User: What surface does this nanobody cover on its target, a putative isochorismatase hydrolase from Chlamydiia?

Target: MTRFAIDRNKSGLIVVDVQEKLYPKIDRYEELFQSLYKVICGCRVLGLPIVVSEQYPKGLGETLSQLIQLVGEEAIKLTKTTFSALGDEECRQQLLSLPVEQWVVVGIEAHVCVLQTARDLIQEGKEVVVINDAVGSRSIYDFSSAIAECRDMGARVSSTETLLFELLRDSKAPEFKEISKLVQCAQCSC

Starting nanobody: EVQLQASGGGFVQPGGSLRLSCAASGYTLKFPGRGWFRQAPGKEREFVSAIQLSGGGYTYYADSVKGRFTISRDNSKNTVYLQMNSLRAEDTATYYCAPVWGGGGYYSESMEGYWGQGTQVTVSS

The two are predicted to dock like this:
């Protein structure tokens, strides 16, 4: 098991399958939205590449419109029918073409697409951090199992605020006031 | 494919100024920033400066150039500039424009295909 700290200069964010028809069924989806918002905004402020995946969007809808607005036009958007984002060969090639060594993984469902994507990223030699308050499942039973399995596979399991301050590293960083304000917001906007 | 073209190098006396340009043709913004690295003969490539192309628009500088160099962007021309003032002999290097992320200080050999040939800056009395 490799221990690592996340480094904003080597890391990227993948937002897994946060889609219109899946999202309302997720346990604690309102709190999950706030965490997703903060992670996406914070990663954008800190200059991380952002990838968004969608499972069969014809049937499951697109990524929530509020989140798409946050990621910006430069985000890489992937479409797949596989549960892992790396199960589709074109998606895999696009992900691996990025010089990203460390992946922050958020999205739904924790025990399906998130888990399988995290596993495949680790198998590709990447360091993975799963953000437990920014992933979700329909059942807390499945969620708890997924988090435990991610940790057993060698992923870090962290939280939104821990992630953002770890990426920032130093209160002297130019982004400190913006990140500090973001983590404290009750109703976030970027 | 996407190419980042660095230009504006040359020969200058100590204390002089140069302005480097980094233009992108066909560049799709898959990375949140653009920046400058430099390499002198026999030395490792080192980070010089970076600017975010999205998000907060933050700029970053290596300590060795802070206060002397200014990075800027012109989105209408898809171009990033490095204004280099108060140049010193130790600034002599080949300067490369590259896509960057985070705070801009990370170099990856896998990104060398985007970097092009660089532009030579020589500071000598």
């Amino acid at each position: 098991m490799t221990r690592f700290a996340i480094d904003r200069n080597k890391s990227g964010l993948i937002v897994v399958d946060v889609q219109e028809k899946l999202y309302p069924k997720i346990d604690r989806y309102e709190e999950l939205f706030q965490s997703l918002y903060k992670v996406i905004c914070g990663c954008r402020v800190l200059g991380l590449p952002i990838v968004v995946s969608e499972q069969y969007p014809k049937g499951l809808g697109e990524t929530l419109s509020q989140l798409i607005q946050l990621v910006g036009e430069e985000a890489i958007k992937l479409t797949k029918t596989t549960f892992s984002a790396l199960g589709d060969e074109e998606c895999r090639q696009q992900l691996l073409s990025l010089p990203v060594e460390q992946w922050v993984v958020v999205g739904i469902e924790a025990h399906v697409c998130v888990l399988q994507t995290a596993r495949d990223l680790i198998q590709e030699g990447k360091e993975v951090v799963v953000i437990n308050d920014a992933v979700g499942s329909r059942s807390i039973y499945d969620f708890s199992s997924a988090i435990a399995e991610c940790r057993d596979m060698g992923a870090r399991v962290s939280s939104t605020e821990t992630l953002l301050f770890e990426l920032l590293r130093d209160s002297k960083a130019p982004e400190f006031k913006e990140i500090s304000k973001l983590v404290q917001c009750a109703q976030c906007s970027c | 494919e996407v190419q980042l073209q660095a230009s504006g190098g040359g020969f200058v006396q100590p204390g002089g100024s140069l302005r480097l340009s980094c233009a992108a043709s066909g560049y799709t913004l898959k990375f949140p920033g653009r920046g400058w690295f430099r390499q002198a003969p026999g030395k490792e490539r080192e980070f010089v400066s970076a600017i975010q192309l999205s998000g907060g628009g933050y700029t970053y500088y290596a300590d060795s150039v802070k206060g002397r160099f200014t990075i800027s962007r012109d989105n209408s021309k898809n171009t990033v500039y490095l204004q280099m003032n108060s140049l010193r002999a130790e600034d002599t290097a080949t300067y490369y424009c590259a896509p960057v992320w985070g705070g801009g200080g990370y170099y990856s050999e896998s990104m060398e295909g985007y970097w092009g040939q660089g532009t030579q800056v020589t500071v000598s009395s």

Reply: It covers target loops around N9, G47, E74 and P99, and the helix bearing E175 and E178. Numbering is sequential along each chain, not an antibody scheme. All structures and binding changes here are computed, not measured.

User: With the start as the reference, is the Y58H, G102Y, Y106S variant a stronger binder?

Reply: No, it is predicted to be far weaker. In the reference, binder Y58 hydrogen-bonds to target E178, G102 to the target's G47 backbone, and Y106 to target E101. The variant finds no reliable pose, so blame cannot be assigned.

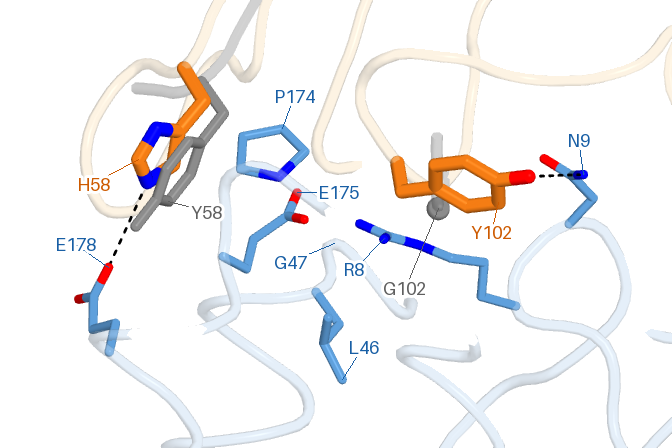
G102Y and Y58H near target G47 and E178, with old side chains gray, new ones orange and target residues blue. In every panel, a dashed line is a polar contact in that particular model; the text goes by what most predictions agree on, which may be fewer bonds.

User: I'm thinking about G104D in CDR3. Worth it?

Reply: Probably not; predicted binding falls sharply. The glycine only grazes target N9, whereas aspartate hydrogen-bonds to it, and binder W101 gains contacts with target K10 and S11. These additions don't explain the loss.

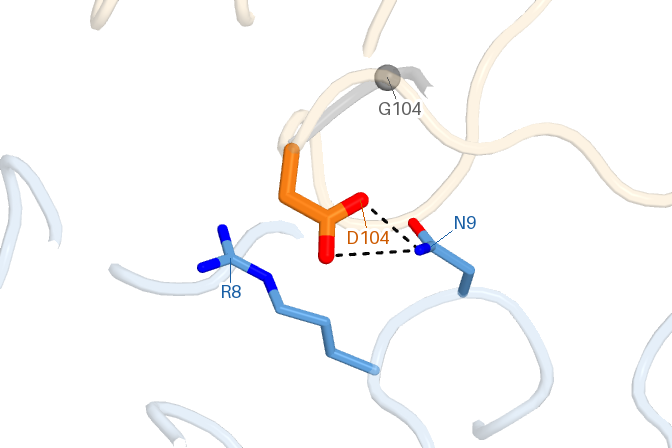
G104D near target R8 and N9, with the old binder laid onto the new pose.

User: Does F31S in CDR1 strengthen binding?

Reply: Yes, in the prediction, and it becomes the reference. The phenylalanine has no lasting contact, and serine merely brushes target E74. Binder G104 gains a backbone hydrogen bond to target N9, so the benefit may be indirect.

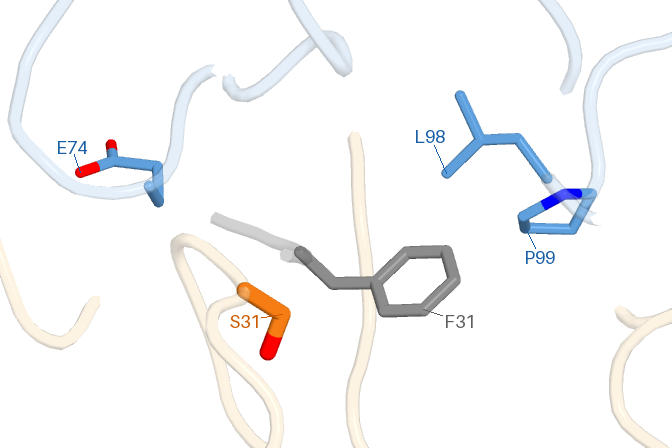
F31S near target E74, L98 and P99.

User: True or false: S31H, Y58L and G103E together would outperform the reference.

Reply: False, they are expected to do far worse. In the reference, binder S31 brushes target E74, Y58 lies against target P174 and E175, and G103's backbone bonds to target N9. Leucine cannot supply Y58's hydrogen bond, but without a dependable pose the cause stays open.

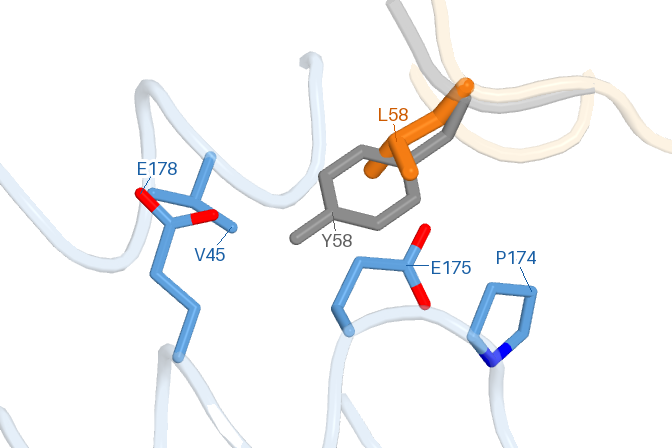
Y58L near target P174, E175 and E178, with the variant laid onto the earlier design's pose.

User: Is the R34M, V100G, S110A variant a stronger binder?

Reply: No, much weaker by prediction. Binder positions 34 and 100 make no steady target contact before or after, while 110 goes from skimming target P99 to resting on it. The contacts offer no explanation; perhaps R34 or V100 supports the binder's loops.

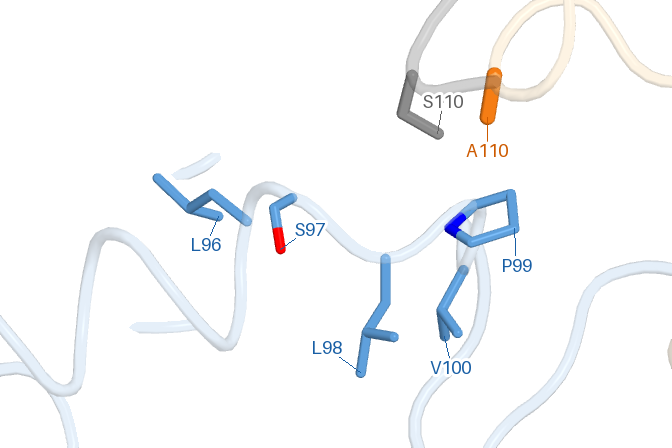
S110A near target S97, L98 and P99.

User: Would P32A, Q52R and Y106E be worth it?

Reply: Probably not; binding is predicted to fall. Binder A32 keeps proline's contact with target G47. R52 retains the hydrogen bond to target V45's backbone and adds a salt bridge to target E175, but approaches the positive target R8. E106 gives up tyrosine's contacts and sits near the negative target D7. Repulsion may outweigh the salt bridge.

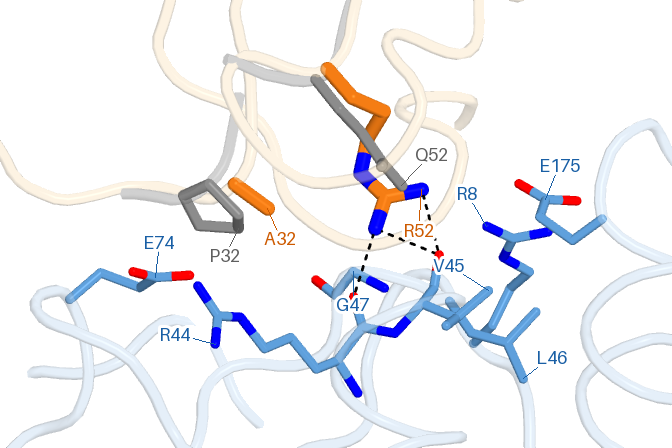
Q52R and P32A near target R8, V45, G47 and E175.

User: Do Y58F, G102R and S110L bring stronger binding?

Reply: No, modelled binding weakens greatly. Binder F58 keeps the ring contacts but lacks the hydroxyl that bonds to target E178. L110 settles against target L98 and P99. R102 reaches backbone along target R8, N9 and S11, while binder G103 and G104 lose their bonds to N9, suggesting that its bulk displaces the loop.

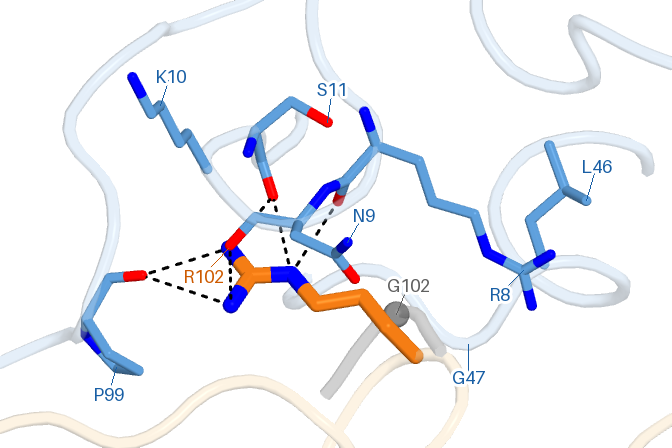
G102R near target R8, N9, S11 and G47.

User: True or false: Y58R, G102E and S108R would beat the reference.

Reply: False, they are predicted to fall far short. Charges replace binder Y58, which bonds to target E178, G102, which meets target G47, and S108, at the fringe by target P99. No trustworthy pose emerges to show which matters.

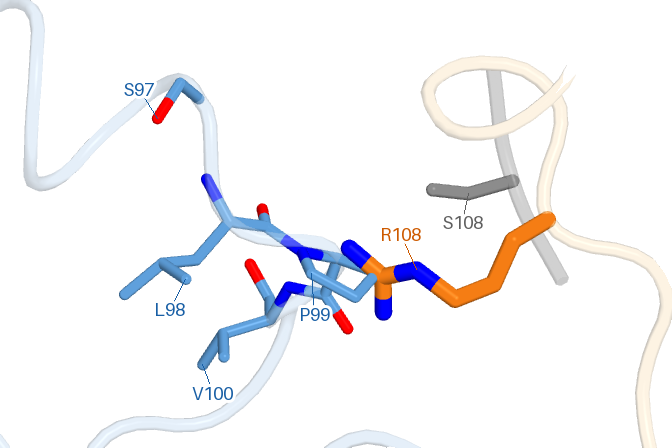
S108R near target L98 and P99, with the variant laid onto the earlier design's pose.

User: Is the K30G variant a stronger binder?

Reply: No, its computed binding is weaker. This CDR1 lysine lies along target E74, while glycine only grazes E74 and P49. Binder S54 gains a hydrogen bond to target R44, apparently too little compensation in this setting.

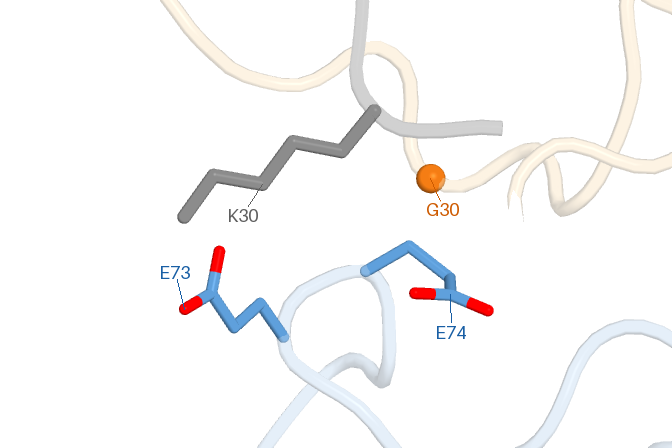
K30G near target E73 and E74.

User: I'm considering G102H, G103F and G104M. Worth it?

Reply: Probably not; a large drop is predicted. These binder glycines bond through their backbones to target G47 and N9, and the variant has no convincing pose. Such bulky replacements plausibly keep the loop from lying close.

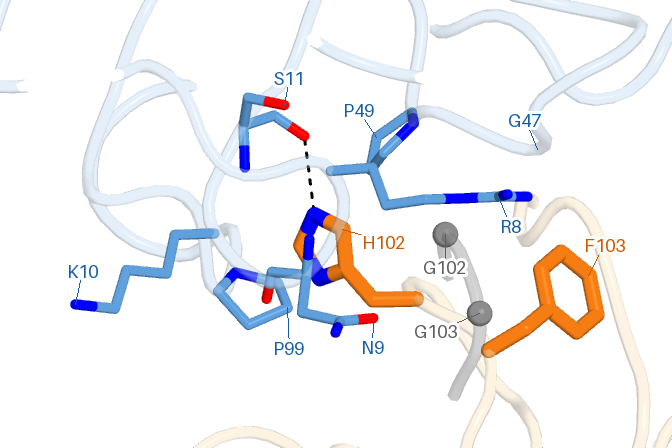
G102H and G103F near target N9, G47 and P49.

User: Do K30G, S31F and Q52L together strengthen binding?

Reply: Yes, stronger binding is predicted, making this the reference. Binder G30 trades lysine's contact for a backbone-to-backbone hydrogen bond with target E74. The restored F31 leaves serine's spot by E74 to rest on target P99. L52 swaps glutamine's bond to target V45 for nonpolar contact with target G47. Binder Y27 and L29 engage target E73 and E74, though G104 loses its bond. K30G alone hurts, so the combination seems to reseat CDR1.

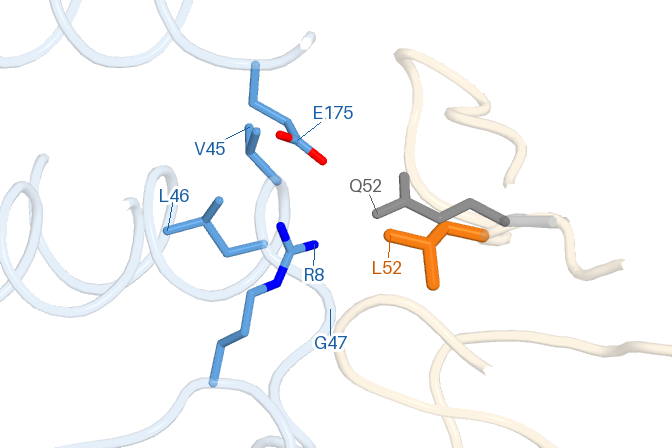
Q52L near target V45, L46 and G47.

User: True or false: P32L, Y58F and S108A would outperform this reference.

Reply: False, they should do far worse, by prediction. In the reference, binder P32 fits against target G47 and P49, Y58 bonds to target E178, and S108 skims target P99. The variant has no reliable pose, leaving the cause unresolved.

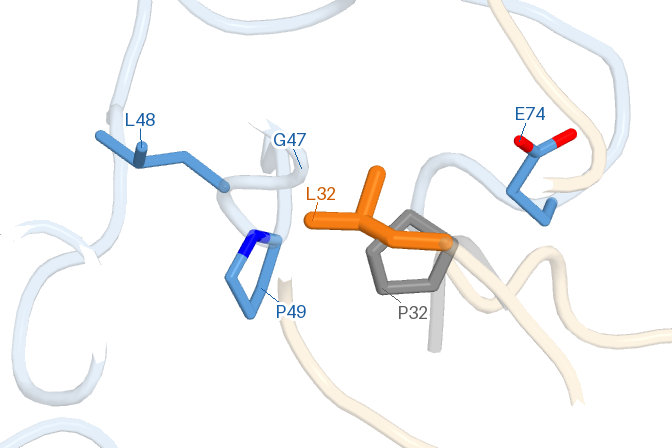
P32L near target G47 and P49, with the variant laid onto the earlier design's pose.

User: Is the G30R variant a stronger binder?

Reply: No, it is predicted to be weaker. Arginine reaches target I76, but glycine's backbone bond to target E74 disappears, as does binder Y27's hold on target E73. This arrangement of CDR1 may rely on glycine's flexibility.

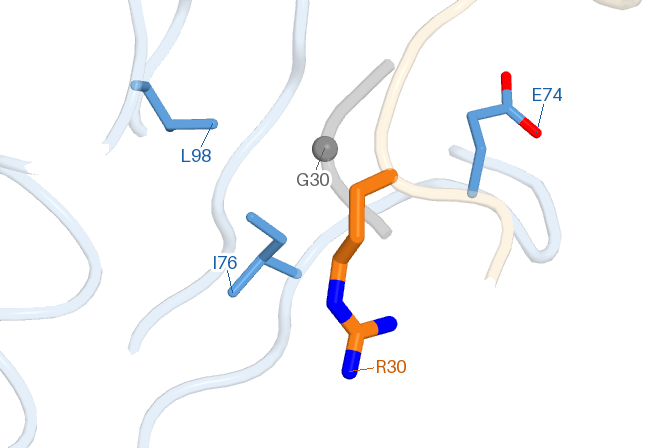
G30R near target E74, I76 and L98.

User: How about G103N, Y106R and S110A in CDR3? Worth it?

Reply: Probably, yes. A gain is predicted, and this becomes the reference. Binder N103 keeps the backbone bond to target N9 and adds one through its amide side chain. R106 retains tyrosine's contact with N9 but leaves target K10. A110 sits more snugly on target P99 than serine does, as suits a nonpolar ring. No mutation can be credited alone.

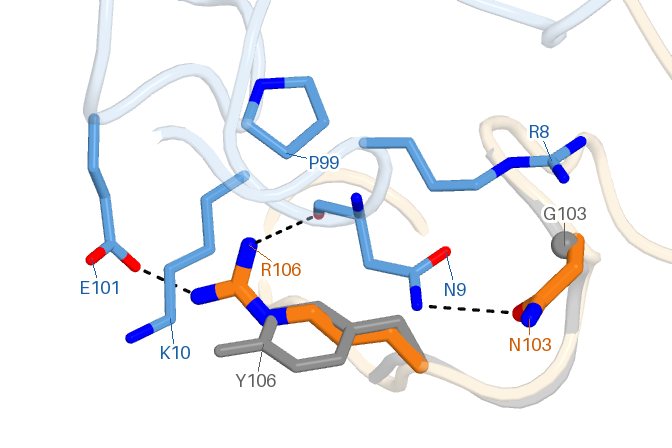
Y106R and G103N near target N9, K10 and P99.

User: Does L53G in CDR2 bring stronger binding?

Reply: No, computed binding weakens sharply. Leucine leans on target E74, whereas glycine makes no steady contact. Binder P32, L52 and Y58 also lose contacts, suggesting that L53 braces its neighbours.

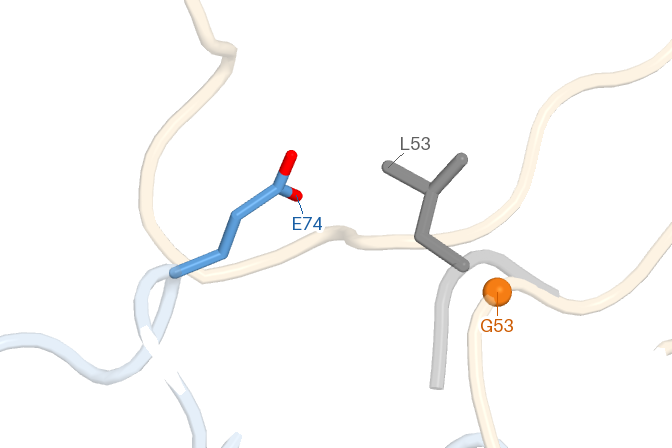
L53G near target E74.

User: Which design is best overall?

Reply: The one carrying K30G, Q52L, G103N, Y106R and S110A, with F31 restored. It is predicted to bind far better than the start, with a confidently modelled interface.

Final sequence: EVQLQASGGGFVQPGGSLRLSCAASGYTLGFPGRGWFRQAPGKEREFVSAILLSGGGYTYYADSVKGRFTISRDNSKNTVYLQMNSLRAEDTATYYCAPVWGNGGRYSEAMEGYWGQGTQVTVSS

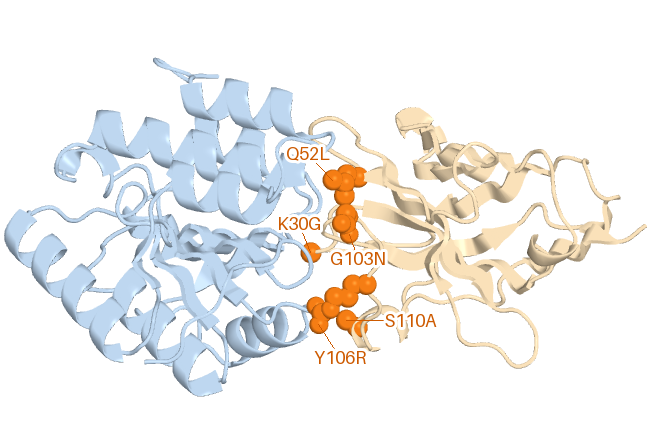
The final complex, with the target pale blue, the binder pale orange and side chains differing from the start as orange spheres.

User: What does this target want from a binder?

Reply: The predictions favor a close-lying CDR3, with binder W101 against target N9, P49 and P99, G102 bonding to target G47, and a modest polar side chain, N103, at N9. They favor binder G30 and L53 at target E74, and nonpolar contacts from binder F31 and A110 at target P99, and P32 and L52 at target G47. Binder Y58 and Y60 provide hydroxyls for target E178, E175 and R8.

They disfavor aspartate at binder 104, arginine at 30 and glycine at 53. Every variant replacing binder Y58 or G102 also fares far worse, though always alongside other mutations. Like charges near target D7 and R8 look risky, and extra contacts alone do not ensure better predicted binding.